Q: The target is a copper-binding protein from Pseudomonas aeruginosa: MKTRYLYATLLLALTFGAQAETMPGMAMEDMQTQQAAATATAEGTVKAIAPDRASITVAHGAVPTLRWPPMTMRFKITPEQSHGLTVGDRVTFDFRVDAGAASIVAIRRQ
The starting binder is a nanobody, numbered sequentially along its chain: QVQLVESGGGLVQAGGSLRLSCVVSGSFSLILPAGWYRQAPGKQRELVAAIILDDFTFYVDSVKGRFTISKDNAKKTVYLQMNSLKPEDTADYFCNLVTLSGRIQDVWGQGTQVTVSS

A: All structures and outcomes here are model predictions, untested by experiment.

Q: How would V98D, in the binder's CDR3, change engagement with the target?

A: It sharply weakens predicted engagement. V98 rests against the target's R67, and with aspartate there no reliable pose emerges. An acid beside arginine sounds attractive, but this spot probably needs nonpolar contact.

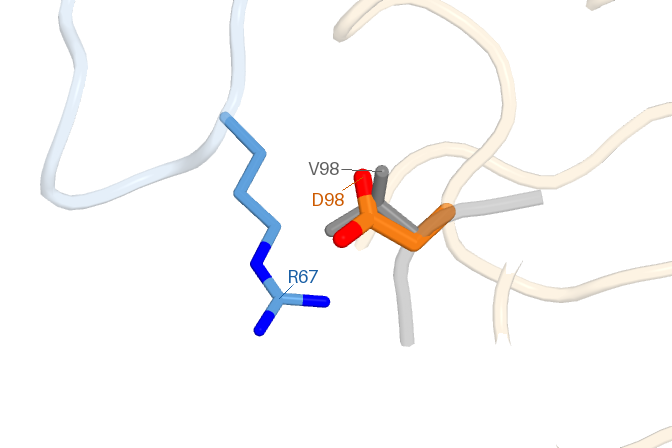
V98D beside the target's R67, with the old side chain gray, the new one orange and target residues blue. Throughout, dashed lines are the polar contacts of just the one model drawn; the text counts only contacts that most of the models share.

Q: D106Y, also in CDR3: good idea or bad idea for binding?

A: Bad idea; predicted binding plunges. D106 forms a salt bridge with the target's R67. Tyrosine cannot supply the charge, and the candidate finds no convincing pose.

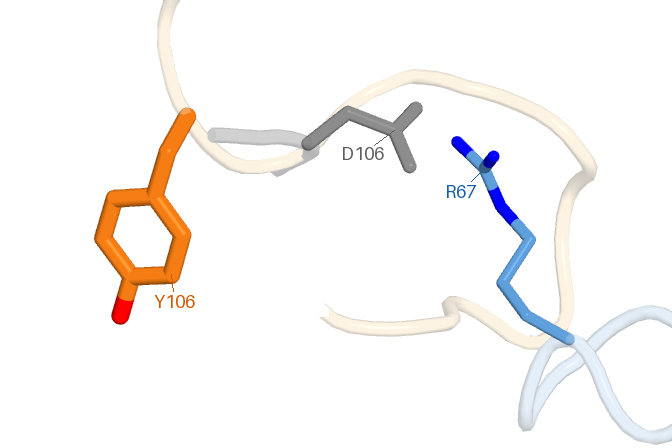
D106Y laid onto the earlier pose, near the target's R67.

Q: How would you characterise the impact of D106L on the bound state?

A: The modelled bound state is severely destabilised. Leucine is closer to aspartate in size, but it too gives up the salt bridge, and the pose becomes uncertain.

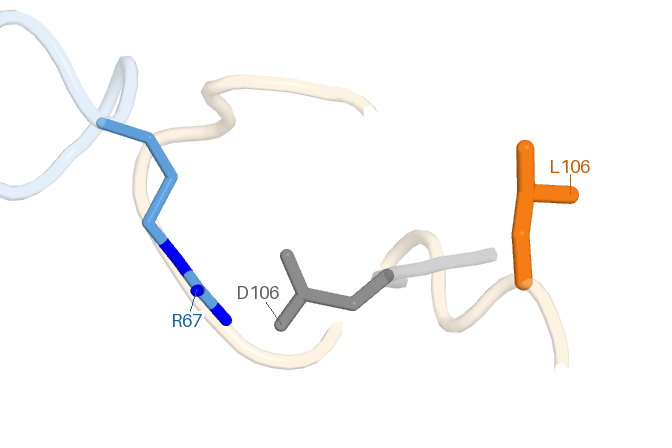
D106L on the earlier pose, beside the target's R67.

Q: Say whether P33D, in CDR1, raises binding.

A: It doesn't; predicted binding falls steeply. P33 lies against the target's R67 and W68, while the aspartate candidate has no dependable pose. A short acid may be hard to bury against tryptophan, even with arginine nearby.

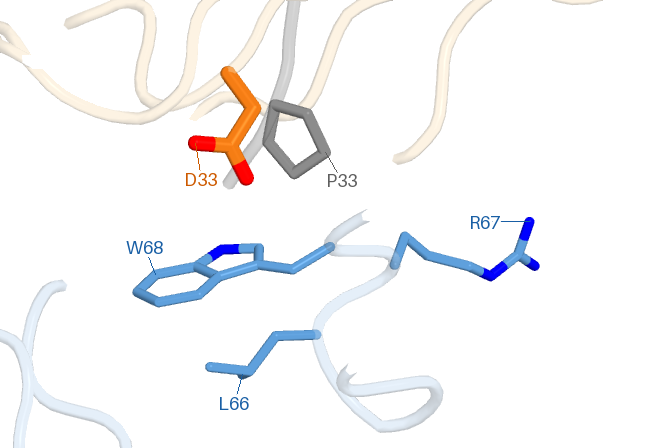
P33D laid onto the earlier pose, with the target's L66, R67 and W68.

Q: What would L53E, in CDR2, do to engagement?

A: It greatly weakens predicted engagement. L53 touches the target's V97 and G100, and no clear pose survives with glutamate. That nonpolar patch probably offers nothing to compensate for burying a charge.

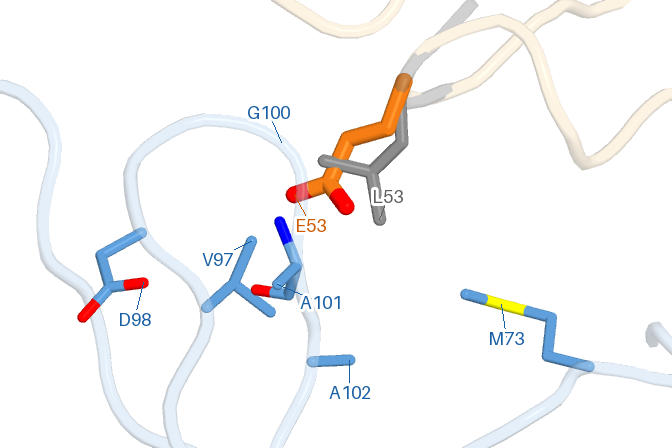
L53E on the earlier pose, near the target's V97 and G100.

Q: Is I52V, next door, a good idea or a bad one?

A: Good idea; predicted affinity rises, and this candidate becomes the incumbent. Valine meets the target's W68 and M71 just as isoleucine does, but the pose shifts. The contacts don't explain the gain, though a smaller side chain may let the binder settle better.

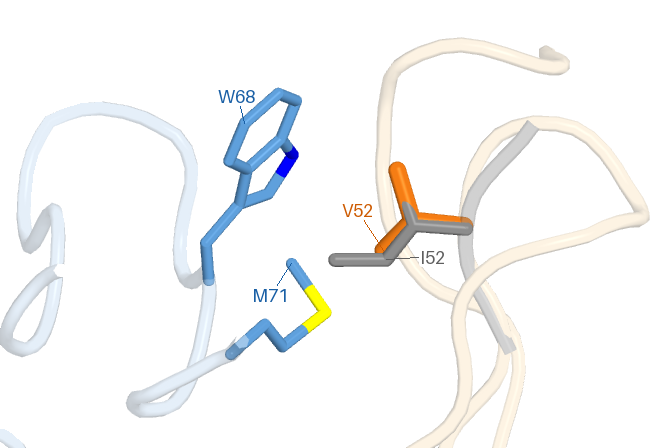
I52V by the target's W68 and M71, with the old binder laid onto the new pose.

Q: How does CDR2's F58L affect the bound state?

A: The modelled bound state is destabilised. Leucine still touches the target's P69, but the pose moves. The binder's L53 trades the target's V97 for M73, its F56 trades M73 for M71, and its I31 leaves A36. Aromatic rings stack well on proline, which may favor phenylalanine, so F58 stays.

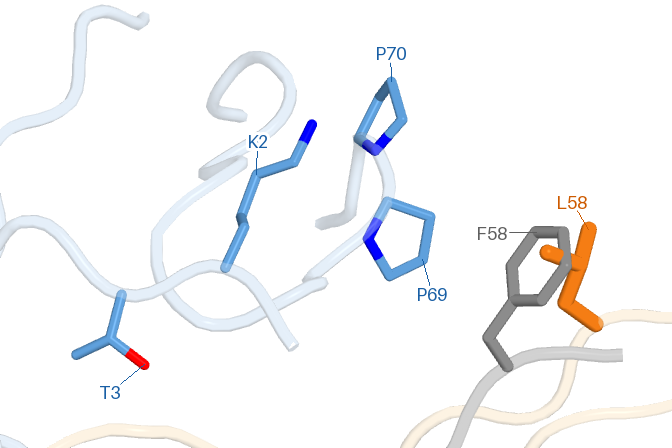
F58L beside the target's P69 and P70.

Q: Does V52Y raise binding?

A: It doesn't; predicted binding is far below the incumbent's. Valine fits against the target's W68 and M71, whereas tyrosine yields no trustworthy pose. Since trimming isoleucine helps, space here is probably tight.

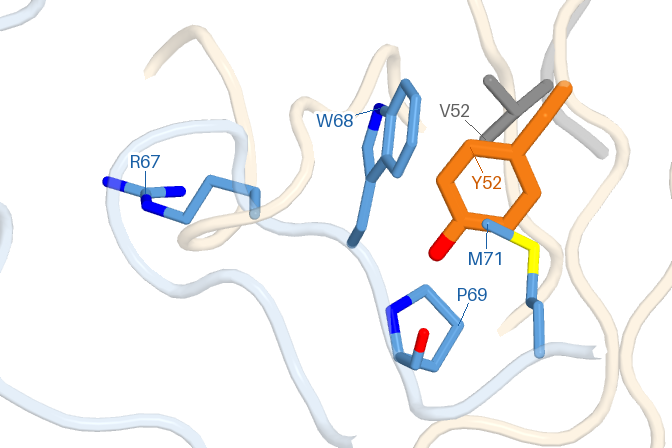
V52Y laid onto the earlier pose, near the target's W68 and M71.

Q: How would D106G change engagement?

A: It drastically weakens predicted engagement. The salt bridge to the target's R67 goes, and no settled pose remains. With large, medium and absent side chains all faring poorly, the missing charge is the likely cause.

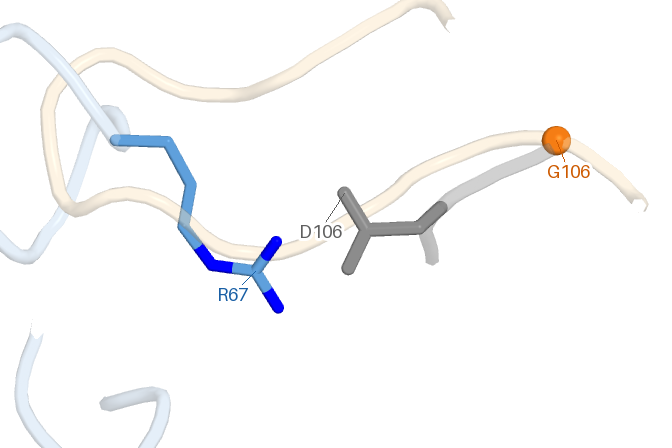
D106G on the earlier pose, with the target's R67.

Q: P33T: good idea or bad?

A: Good idea; predicted affinity rises greatly, giving a new incumbent. Threonine gives up proline's contact with the target's R67 but stays against W68, and it hydrogen-bonds to W68 and the backbone of L66.

The pose shifts too. The binder's I31 loses the target's A36 and V97 and its backbone hydrogen bond to W68. Meanwhile the binder's L32 gains the target's A38 and V97, and its V52 reaches M73. Both the new hydrogen bonds and this repacking may contribute.

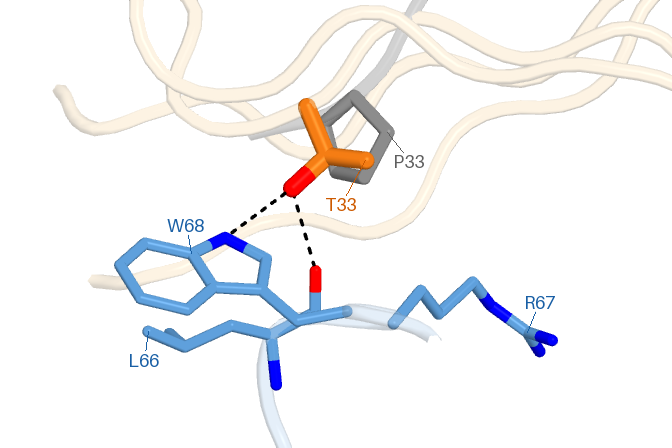
P33T with the target's L66, R67 and W68.

Q: What is the impact of S29K, in CDR1, on the bound state?

A: The modelled bound state is about as stable as before. Serine only grazes the target's T33, and lysine only grazes its Q32. The binder's L30 picks up the target's G100 to no clear benefit, so S29 stays.

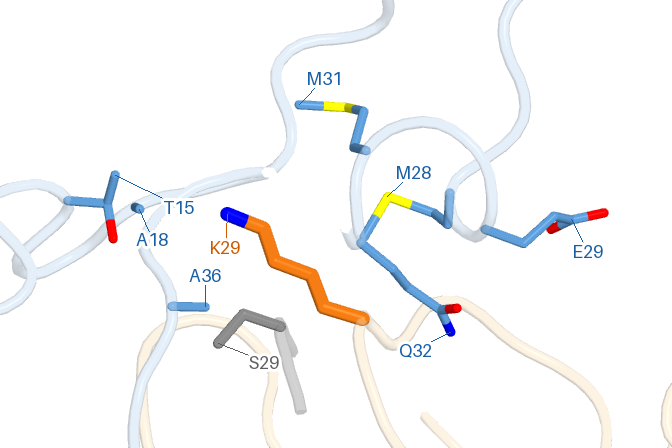
S29K near the target's M31, Q32 and A36.

Q: Say whether L53H raises binding.

A: It doesn't; it lowers predicted binding. In the incumbent, L53 lies against the target's W68 and V97. Histidine keeps these and adds M73 and A101, while the binder's L30 gains the target's D98. Extra contact isn't enough: as with glutamate, a polar group probably suits this greasy surface poorly.

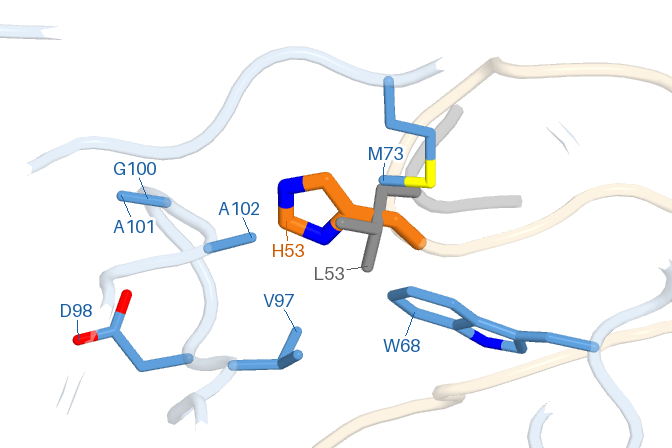
L53H among the target's W68, M73, V97 and A101.

Q: How would T33R in the binder alter engagement?

A: It strengthens predicted engagement, and the candidate takes over as incumbent. Threonine's hydrogen bonds give way to one with the backbone of the target's R67, and arginine lies along both R67 and W68. Unlike aspartate, it has a long stem for packing and can donate hydrogen bonds, which may explain its fit beside another positive charge.

The binder's L30 also gains the target's A36, A37 and D98. In exchange, the binder's L32, L53 and V98 lose the target's V97, W68 and L66, respectively.

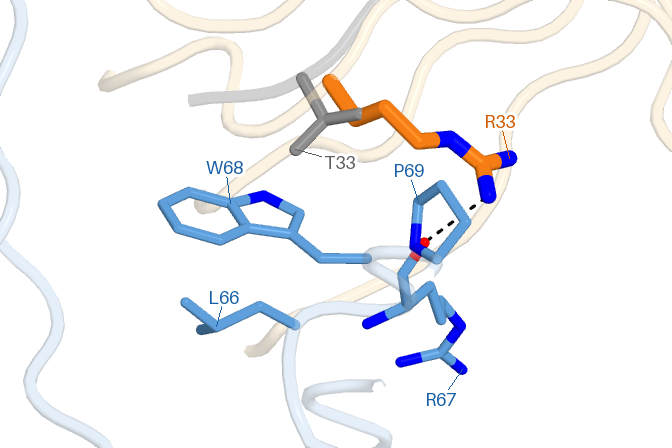
T33R alongside the target's R67 and W68.

Q: Is S29V a good or bad idea for binding?

A: Neither, really. Predicted binding holds about steady. Valine turns serine's glancing touch on the target's A36 into real packing, but the binder's L32 loses the target's L66. Position 29 seems peripheral, and the incumbent stands.

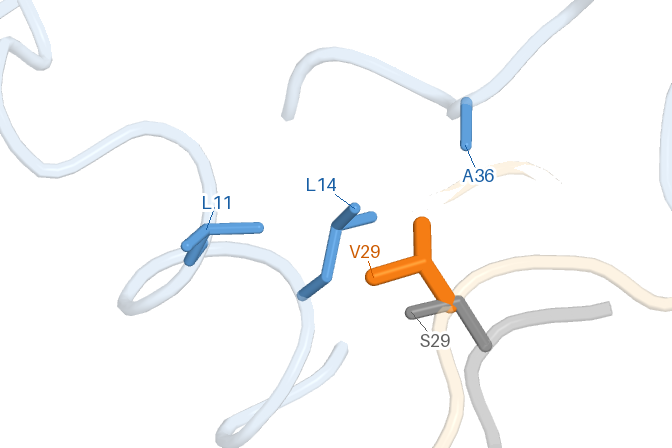
S29V next to the target's A36.

Q: How would you characterise the effect of F58K on the bound state?

A: The modelled bound state is heavily destabilised. F58 sits on the target's P69, whereas lysine holds no lasting contact. The binder's R33 also loses its packing on the target's R67 and W68, and its L32 leaves L66. New contacts from the binder's S29, L30 and L53 to the target's A36, V97 and W68 don't compensate. Together with the leucine result, this suggests the ring helps seat the binder.

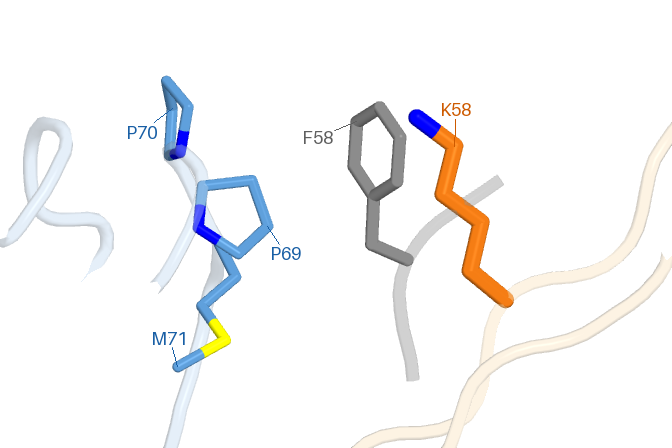
F58K near the target's P69, P70 and M71.

Q: Does L32R, in CDR1, raise binding?

A: It doesn't; predicted binding drops a long way. L32 nestles against the target's A38 and L66, and its backbone hydrogen-bonds to W68. Arginine merely brushes the target's A36, W68 and V97 through A99. The pose shifts, and the binder's L30 loses the target's A36, A37 and D98. A long, charged side chain probably cannot fill leucine's nonpolar niche.

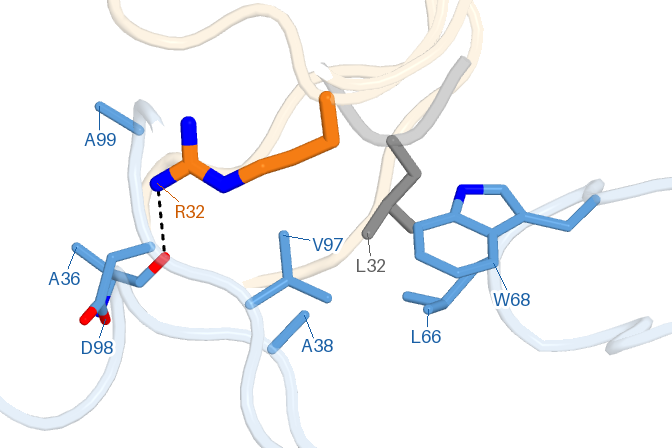
L32R among the target's A38, L66, W68 and V97.

Q: Which design comes out best overall?

A: The one carrying I52V and P33R, the latter reached by way of threonine. Its predicted binding is far better than the starting design's, and its interface is modelled with confidence: QVQLVESGGGLVQAGGSLRLSCVVSGSFSLILRAGWYRQAPGKQRELVAAIVLDDFTFYVDSVKGRFTISKDNAKKTVYLQMNSLKPEDTADYFCNLVTLSGRIQDVWGQGTQVTVSS

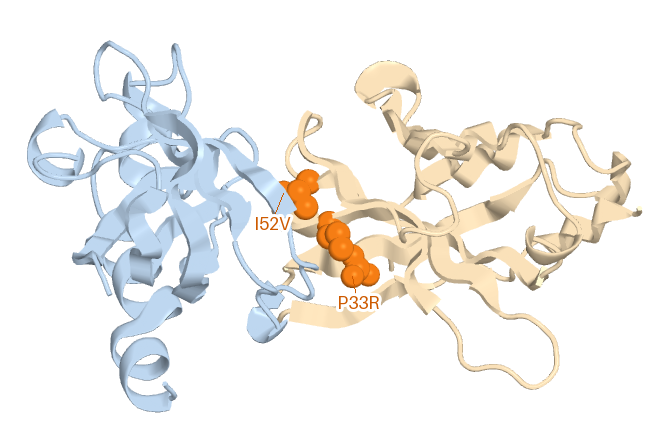
The final complex, with the target pale blue, the binder pale orange and the side chains that differ from the start as orange spheres.

Q: What does this target want from a binder?

A: The predictions favor a close grip on the target's loop from R67 to P69. The binder's D106 supplies the salt bridge to R67, with nonpolar V98 and I104 alongside. Binder position 33 does best with a side chain that packs on W68 and hydrogen-bonds to the target's backbone: threonine, or better still arginine. The target's P69 prefers the ring of the binder's F58, with framework L47 beside it.

Around that loop, the predictions favor hydrophobic side chains: a compact valine at binder position 52 against the target's W68, M71 and M73, leucine at 53 against V97 and G100 through A102, and leucine at 32 against A38 and L66. The binder's L30, F56 and L100 add packing, though no substitution probes them, and its position 29 appears tolerant.

By the same predictions, a binder should avoid losing the acid at 106, placing aspartate at 33 or 98, crowding 52, removing the ring at 58, or putting charge at 32 or polar groups at 53.